# Nanobody swaps against a helix and loop of RecX

The site on the regulatory protein RecX from Agrobacterium fabrum posed a problem of mixed chemistry. Arginines and glutamates lay among hydrophobic side chains on its helices, beside a largely polar loop. A binder had to cover the nonpolar surface while compensating any polar groups it removed from water.

Target sequence: MEFDGEAQAVEPTSRMLSWARNSALYRLQQRMMTEKQLRDAIMRKAREKFEDIGPAQVKALGEFAVTFAYGIKALDDTAYAEITVRSGQRSGKSKRGLAQKLQIKGVARETATAALQETNDLVAAVIFARKRAFGPYRRVEPDEKRKAKEFSAFARNGFSFEIGAKVMAMTTEEAEDILSDAPL

Starting nanobody (VHH): QVQLQESGGGLVQAGGSLRLSCAASERTFSRYTMGWYRQAPGKEREFVATIFDNGRTRYADSVKGRFTISRDNAKNTVYLQMNSLKPEDTAVYYCAAYGFVDGDYRRYWGQGTQVTVSS

In silico complex, binder last:
Amino acid sequence: MEFDGEAQAVEPTSRMLSWARNSALYRLQQRMMTEKQLRDAIMRKAREKFEDIGPAQVKALGEFAVTFAYGIKALDDTAYAEITVRSGQRSGKSKRGLAQKLQIKGVARETATAALQETNDLVAAVIFARKRAFGPYRRVEPDEKRKAKEFSAFARNGFSFEIGAKVMAMTTEEAEDILSDAPL
Amino acid sequence: QVQLQESGGGLVQAGGSLRLSCAASERTFSRYTMGWYRQAPGKEREFVATIFDNGRTRYADSVKGRFTISRDNAKNTVYLQMNSLKPEDTAVYYCAAYGFVDGDYRRYWGQGTQVTVSS
């Protein structure tokens, strides 16, 4: 085992670096990934691939792969966030729910905040209601138990009380007008 | 599965224009974010432009002001209008589609079309 100055610093071998570059290229051609997703995937696979790899080498390979991917312009967490937010809005996901998803994926807070500025929770809540047959999309007359269930579902899915209440009070015509005016 | 087919490539003099097209087979094309990438000889594939399902666009710095991405959802087609072409724009141009399928984020590629800009 070669030692590179500090007790915990061991440099990756040339073979490890070549593998990390090729693994990053393959992964990024197959799907869009965040910086965190790429780093984590390379580190996990490095531990599986190289029996005697040390923790410092694993970390260095993850950072090398990320640096390499930026150098070829194959990482763009801003684009990832924007695509994720657009897809989530079409699914009726709230701003709060999307912020949590982006955080889990490792998107920096400033990047996530910028992508989320374009969200419209009223539109998302109408889509959510349509999928669940809530509010203006009910198929049956609501009793108080049903109304409470609907309020709770909006809240659990990250919608404010004001938004949930507004959607529940809409007519079907009002809800459809909101959807037809949205660029979704 | 999304199938993508590019067209419109060719040879053009520096300063000229070309319009690339990418026809998609998917009925839900309007829900996809679409993009163009390019790969010059000896280089890795690089981002050129993206158009989101709501029509919003993004461009690489090297093409801003010269290239325009657009889409026609009725025809399941995305376009790249390339103006003021330079020799360094010479590359194979690839269409891409981005979609969530069953919780998995997928990227689909076309076969590419050659653009050659002569000085």

Numbering ran sequentially along each chain, without an antibody scheme. All structures and binding outcomes were computed, not measured. Each variant was made from the baseline, the best design up to that point, and compared with it.

## The binder's CDR loops

Variant 1 changed D to A at position 53 in CDR2, plus F to N at position 100 and R to L at position 107 in CDR3. The old residues had no assignable contacts, because the starting design could not be placed reliably on RecX. The predicted effect was negative. This variant also lacked a dependable pose, leaving the decline unexplained.

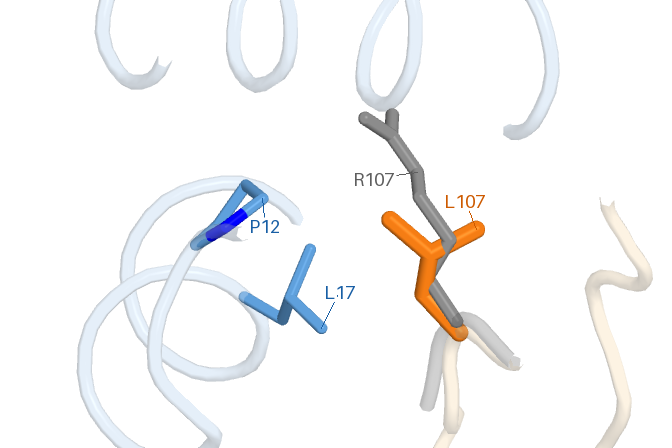
R to L at position 107 near target P12 and L17, with the old binder overlaid on the new pose (old side chain gray, new orange, target blue). Dashes in these pictures mark polar contacts in a single prediction; the discussion ignores those that don't recur across predictions.

Variant 2, from the same unplaced start, changed R to T at position 31 in CDR1, F to L at position 52 in CDR2 and Y to N at position 105 in CDR3. It was predicted to be roughly neutral and was not kept. Binder L52 lay against target R86, while N105 hydrogen-bonded to target T84 and paired backbones with M32. Why these contacts brought no gain was unclear.

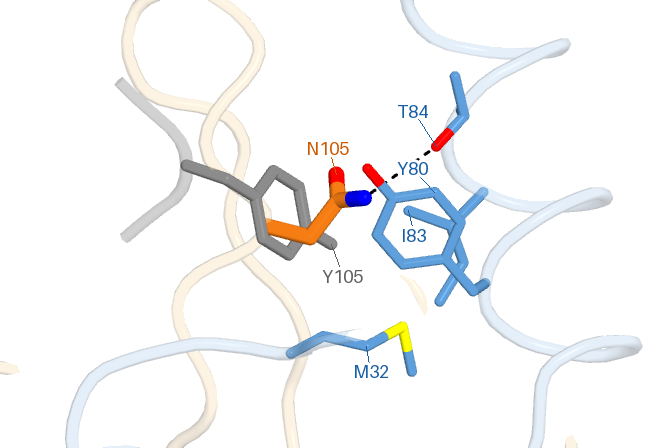
Y to N at position 105, with target M32, Y80, I83 and T84.

Variant 3 changed three CDR3 residues, again without established contacts: F to K at position 100, Y to G at position 105 and R to K at position 107. The predicted effect was strongly positive, and this became the baseline. Binder G105 and K107 formed backbone-to-backbone hydrogen bonds with target M32 and Q30, respectively. K107 also bonded to the backbone of target L28, whereas K100 only grazed target S87. Removing the tyrosine may have let CDR3 lie along the target loop, though this comparison isolated no single swap.

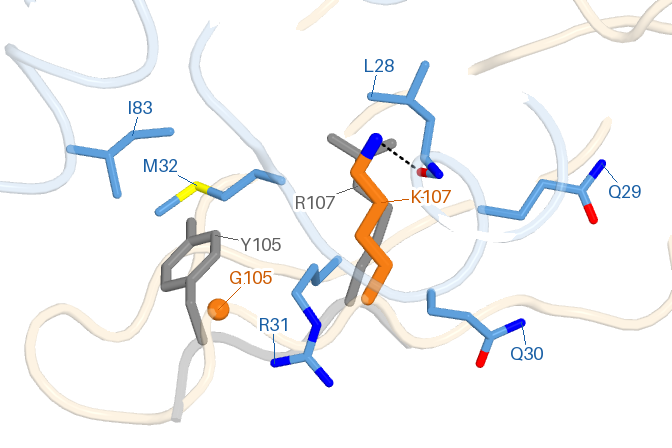
R to K at position 107 and Y to G at position 105, with target L28 through M32 and I83.

## The target loop and the helix around I83

Variant 4 changed R to K at position 31, Y to F at position 98 in CDR3 and K to F at position 107. The old residues had respectively brushed target R90, rested on I83 and followed the target loop. The set was predicted to be strongly deleterious. Binder K31 sat near the like charge of target R90, and F98 met target M32. F107 kept the backbone pairing but lost the bond to target L28, a plausible cost of a side chain with no hydrogen-bond donor.

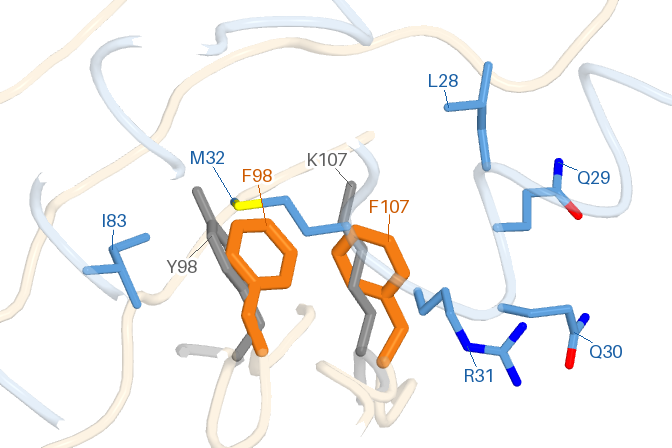
K to F at position 107 and Y to F at position 98, with target L28 through M32 and I83.

Variant 5 changed N to R at position 54, R to F at position 58 and V to I at position 101. In CDR2, N54 had skimmed target R86 and R58 had formed a salt bridge with target E82. In CDR3, V101 had touched target I83 and T84. A large negative effect was predicted. The binder moved to another pose, with R54 pairing with target E6 and F58 meeting target L17, S18 and F64. Losing a salt bridge and adding positive charge near target R86 may have disfavored the earlier placement.

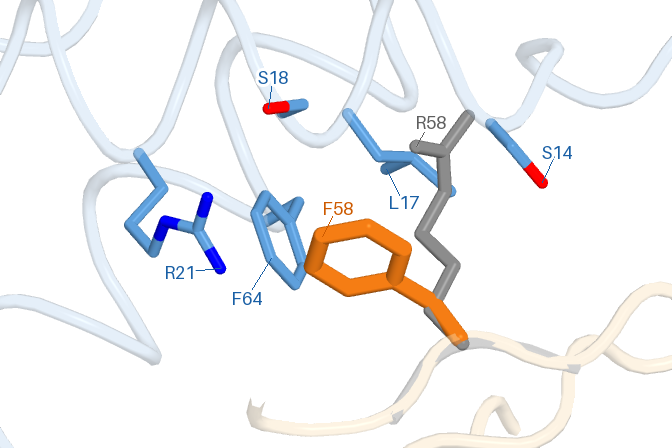
R to F at position 58 near target L17, S18 and F64, with the old binder overlaid on the new pose.

Variant 6 changed T to F at position 33 in CDR1 and K to S at position 107. T33 had contacted target I83, and K107 the target loop. The pair was predicted to be highly deleterious, and no reliable pose remained. Phenylalanine may have crowded the helix, while serine was probably too short to reach target L28.

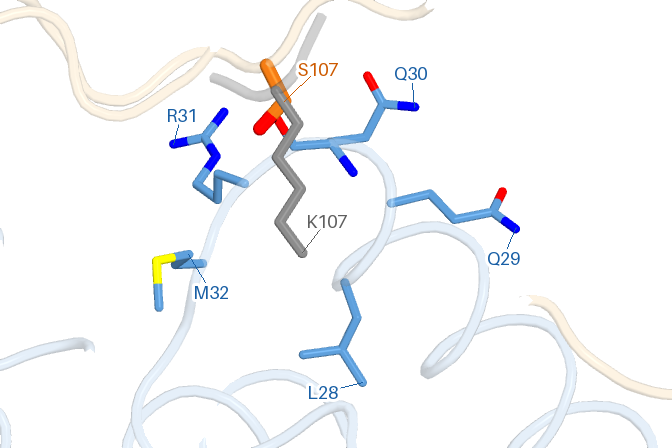
K to S at position 107, with target L28 through M32.

Variant 7 changed F to V at position 52, D to E at position 102 and D to Q at position 104. F52 had covered target A79 and I83, D102 had made only glancing contacts, and the D104 backbone had bonded to target R31. The predicted effect was strongly negative. With no trustworthy pose, reduced hydrophobic coverage was only a possible cause.

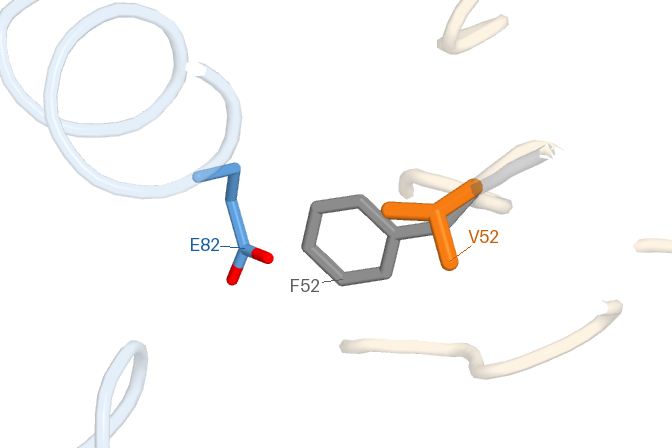
F to V at position 52 near target E82, with the old binder overlaid on the new pose.

Variant 8 changed D to Y at position 53 and V to W at position 101. D53 had formed salt bridges with target R86 and R90, and V101 had sat against target I83 and T84. These swaps were predicted to be severely deleterious, and the placement became uncertain. Tyrosine could not replace the charge pairing, and tryptophan may have been too bulky.

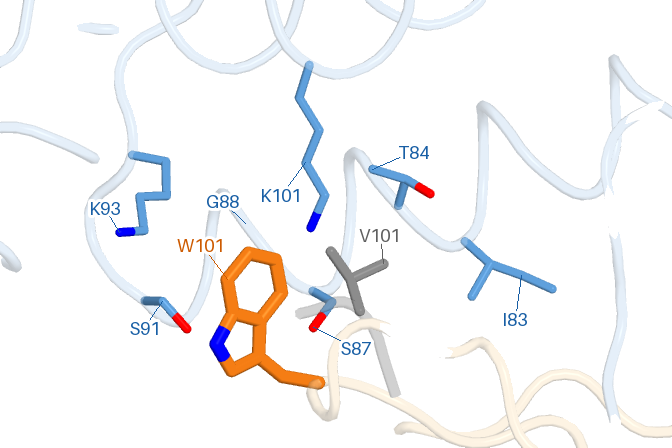
V to W at position 101, with target I83, T84 and S87.

Variant 9 changed V to S at position 101, on that same helix patch, and R to E at position 106, which had lightly touched target Q30 and R31. The predicted effect was large and negative. Binder S101 found no stable partner, E106 stayed marginal, and K107 lost its packing against target Q30 and M32. Given the isoleucine and tryptophan variants, position 101 may have needed a compact hydrophobe, although it was never changed alone.

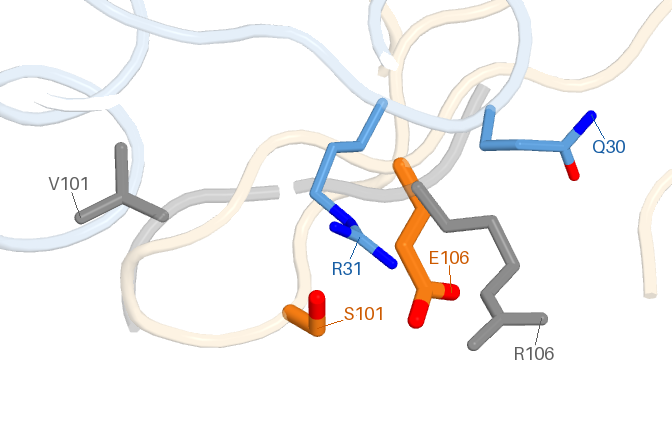
V to S at position 101 and R to E at position 106, with target Q30 and R31 and the old binder overlaid on the new pose.

Variant 10 changed V to Y at position 101 and K to T at position 107, which had contacted the target helix and loop, respectively. It was predicted to be strongly deleterious and could not be placed with confidence. Excess bulk at 101 and insufficient reach at 107 were both plausible causes.

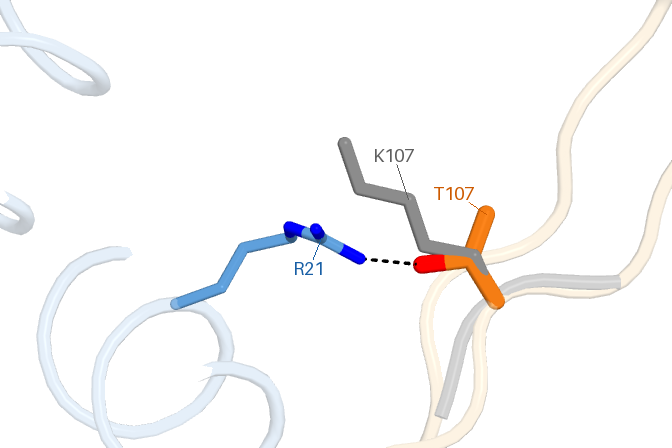
K to T at position 107 near target R21, with the old binder overlaid on the new pose.

Variant 11 changed K to F at position 100, G to D at position 105 and K to R at position 107. K100 had scarcely reached target S87, while the other two had paired with the target loop's backbone. The predicted effect was positive, and all three were carried forward. Binder F100 nestled against target M32 and Y80, suitable partners for an aromatic ring. D105 kept its backbone bond and added contact with target R31, and R107 preserved the bond to target L28.

Because two swaps were reversions, this baseline differed from the start only by Y to D at position 105. That swap alone therefore sufficed for a large predicted gain, perhaps by placing a short acidic side chain beside a target arginine.

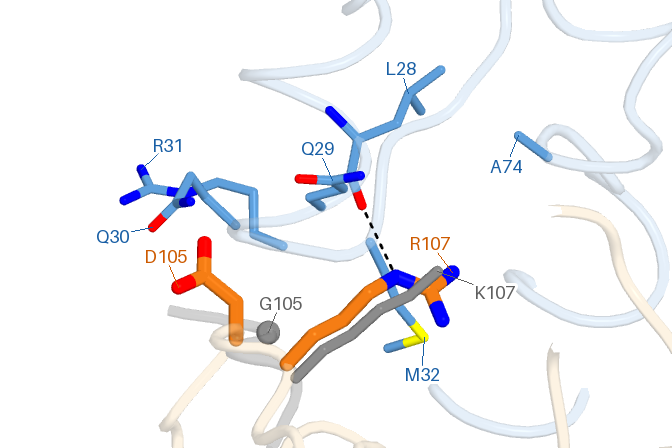
K to R at position 107 and G to D at position 105, with target L28 through M32 and A74.

Variant 12 changed Y to D at position 98 and R to E at position 107. Y98 had touched target M32 and I83, and R107 had run along target L28 through R31. The predicted effect was sharply negative, with no credible pose. Carboxylates probably suited neither the hydrophobic patch nor a backbone carbonyl.

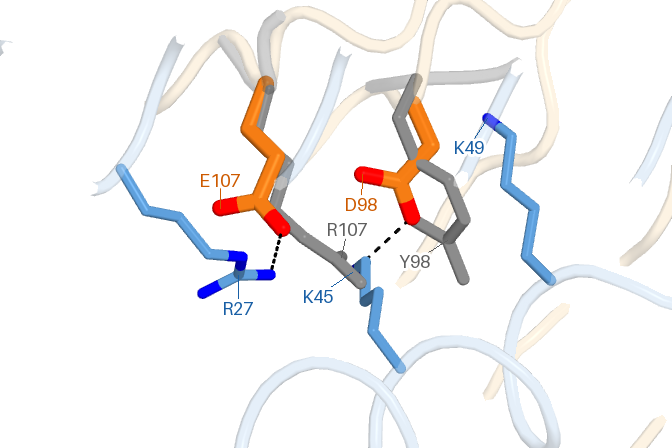
R to E at position 107 and Y to D at position 98, with target R27, K45 and K49 and the old binder overlaid on the new pose.

## The charged edge at target E82, R86 and R90

Variant 13 changed R to D at position 31, N to D at position 54 and D to G at position 105. The old side chains had contacted target R90, R86 and R31, respectively. The combination was predicted to be about neutral, so the baseline stood. Binder D31 and D54 gained salt bridges to target R90 and R86, while G105 retained only the backbone bond. Gains and losses may have cancelled, or exposed salt bridges may have been worth little.

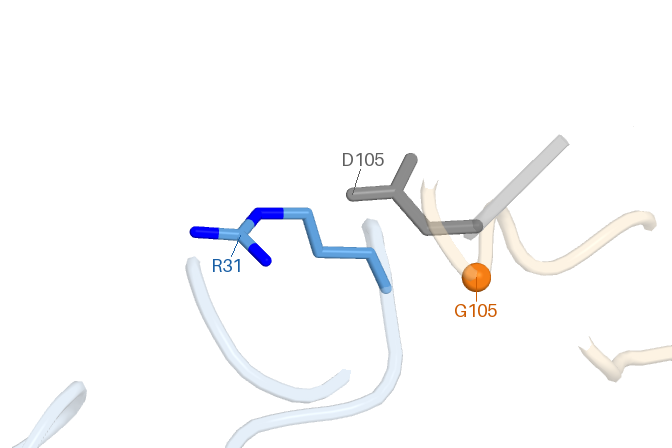
D to G at position 105, with target R31.

Variant 14 changed R to Q at position 31, R to S at position 56 in CDR2 and F to S at position 100. Binder R31 had lain against target R90, R56 had paired with target E82, and F100 had covered target M32 and Y80. It was predicted to be highly deleterious. Q31 gained a backbone hydrogen bond to target R90, but S56 had no lasting contact and S100 kept only its backbone bond to target S87. The lost salt bridge and aromatic packing likely outweighed the gain.

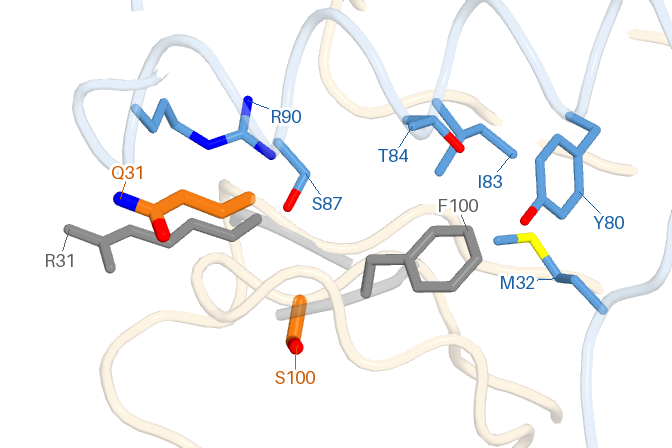
F to S at position 100 and R to Q at position 31, with target M32, Y80, S87 and R90.

Variant 15 changed R to T at position 31, beside target R90, and F to L at position 52, over target A79 and I83. The pair was predicted to be slightly beneficial and entered the baseline. Binder T31 touched target R90 without a like charge, L52 met target E82 and I83, and R56 added a salt bridge to target E118. Reduced repulsion or adjusted packing could have helped. Variant 2 had differed from this design only by N at position 105, suggesting that aspartate's charge mattered in a side chain of that size.

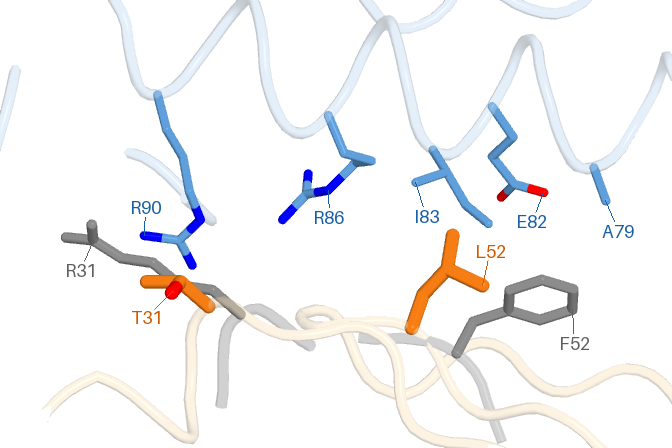
F to L at position 52 and R to T at position 31, with target A79, E82, I83, R86 and R90.

## The surface around target M32 and I83

Variant 16 changed T to Y at position 33, D to E at position 53 and F to H at position 100. T33 had touched target I83, D53 had bridged target R86 and R90, and F100 had contacted target M32, Y80, I83 and T84. The predicted effect was strongly negative, leaving no dependable pose. Crowding at 33, a longer acid at 53 or a more polar ring at 100 could each have contributed.

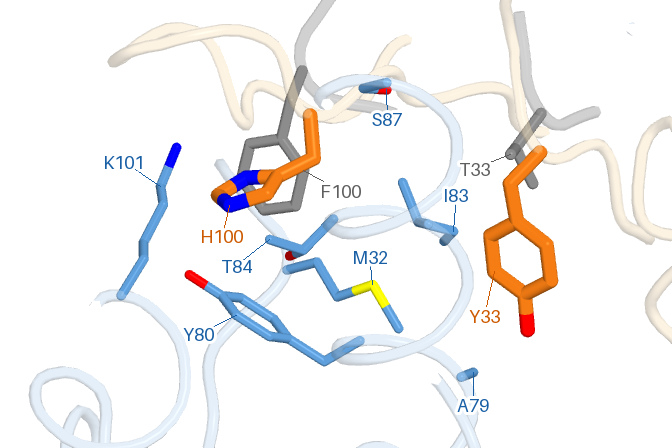
F to H at position 100 and T to Y at position 33, with target M32, Y80, I83 and T84.

Variant 17 changed R to Y at position 58, by then resting on target A79, and R to F at position 107, along the target loop. It was predicted to be severely deleterious. Binder Y58 hydrogen-bonded to target E82, but R56 lost its bridge to target E118. As in variant 4, F107 lacked the bond to target L28, again suggesting that packing could not replace a donor.

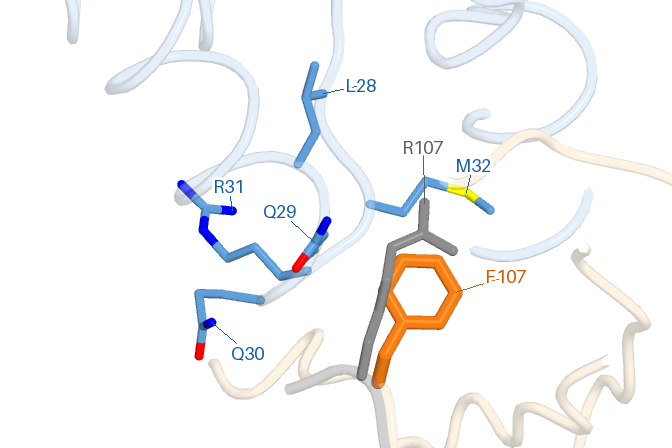
R to F at position 107, with target L28 through M32.

Variant 18 changed R to Y at position 56, G to F at position 99 and D to F at position 105. R56 had formed salt bridges with target E82 and E118, and D105 with target R31, while G99 had just brushed target I83 and S87. A large negative effect was predicted, and the binder had no reliable placement. The rings removed charges and may also have crowded the interface.

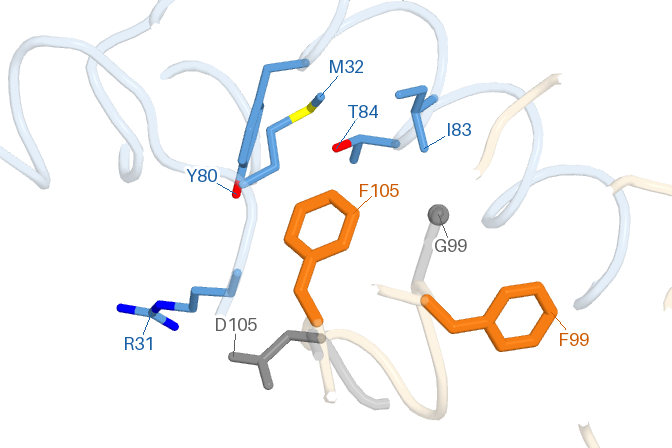
D to F at position 105 and G to F at position 99, with target R31, M32, Y80, I83 and T84.

Variant 19 changed Y to I at position 98 and R to N at position 106. Y98 had leaned on target M32, and R106 had hydrogen-bonded to target Q30 despite the nearby charge of target R31. The predicted effect was strongly negative. Both replacements made only faint contact, and binder E44 lost its salt bridge to target R21. The shorter side chains probably lacked the necessary reach.

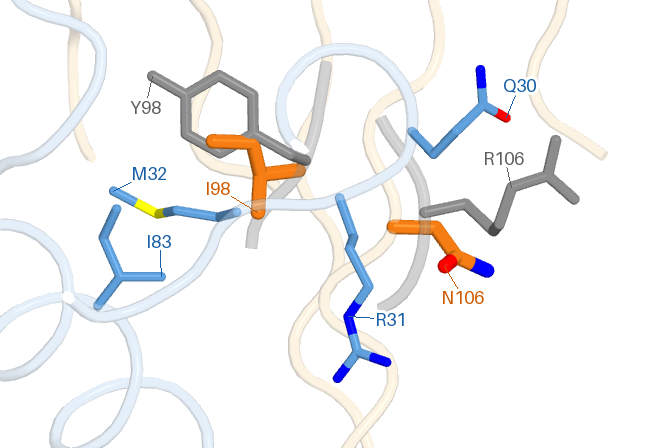
Y to I at position 98 and R to N at position 106, with target Q30, R31, M32 and I83.

## The whole interface

Variant 15 was the best design overall, with a strongly positive predicted effect relative to the start. It carried R to T at position 31, F to L at position 52 and Y to D at position 105.

Final sequence: QVQLQESGGGLVQAGGSLRLSCAASERTFSTYTMGWYRQAPGKEREFVATILDNGRTRYADSVKGRFTISRDNAKNTVYLQMNSLKPEDTAVYYCAAYGFVDGDDRRYWGQGTQVTVSS

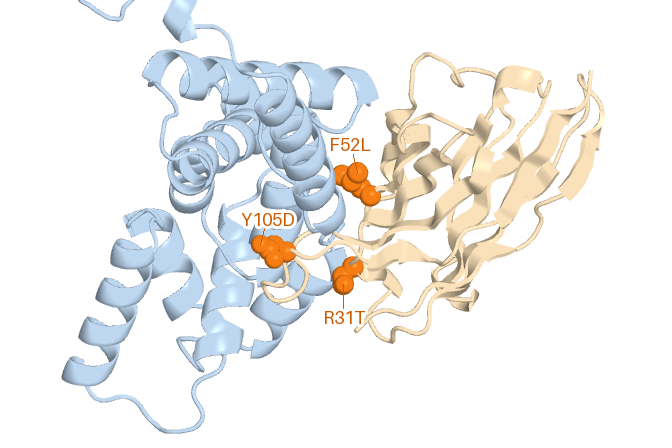
The final complex, with the target pale blue, the binder pale orange and side chains that differ from the start as orange spheres.

The predictions favored a CDR3 that followed the target loop, with a long, positive hydrogen-bond donor, R or K, at position 107. Position 105 was best served by aspartate beside target R31, with glycine tolerated. Binder Y98 and F100 covered the hydrophobic surface around target M32, and R106 reached target Q30.

Along the helix, the predictions favored binder T33 and L52 against target I83, an uncharged T31 beside target R90, and complementary charges: D53 for target R86 and R90, and R56 for target E82 and E118. Framework E44 and W109 also made contacts but were never varied.

Most swaps were tested in groups, so the warnings for individual positions remained inferences. The predictions disfavored aromatic bulk at binder positions 33, 99, 101 and 105, small or polar substitutes for Y98 and V101, loss of charge at 53 or 56, and short, acidic or purely hydrophobic side chains at 107.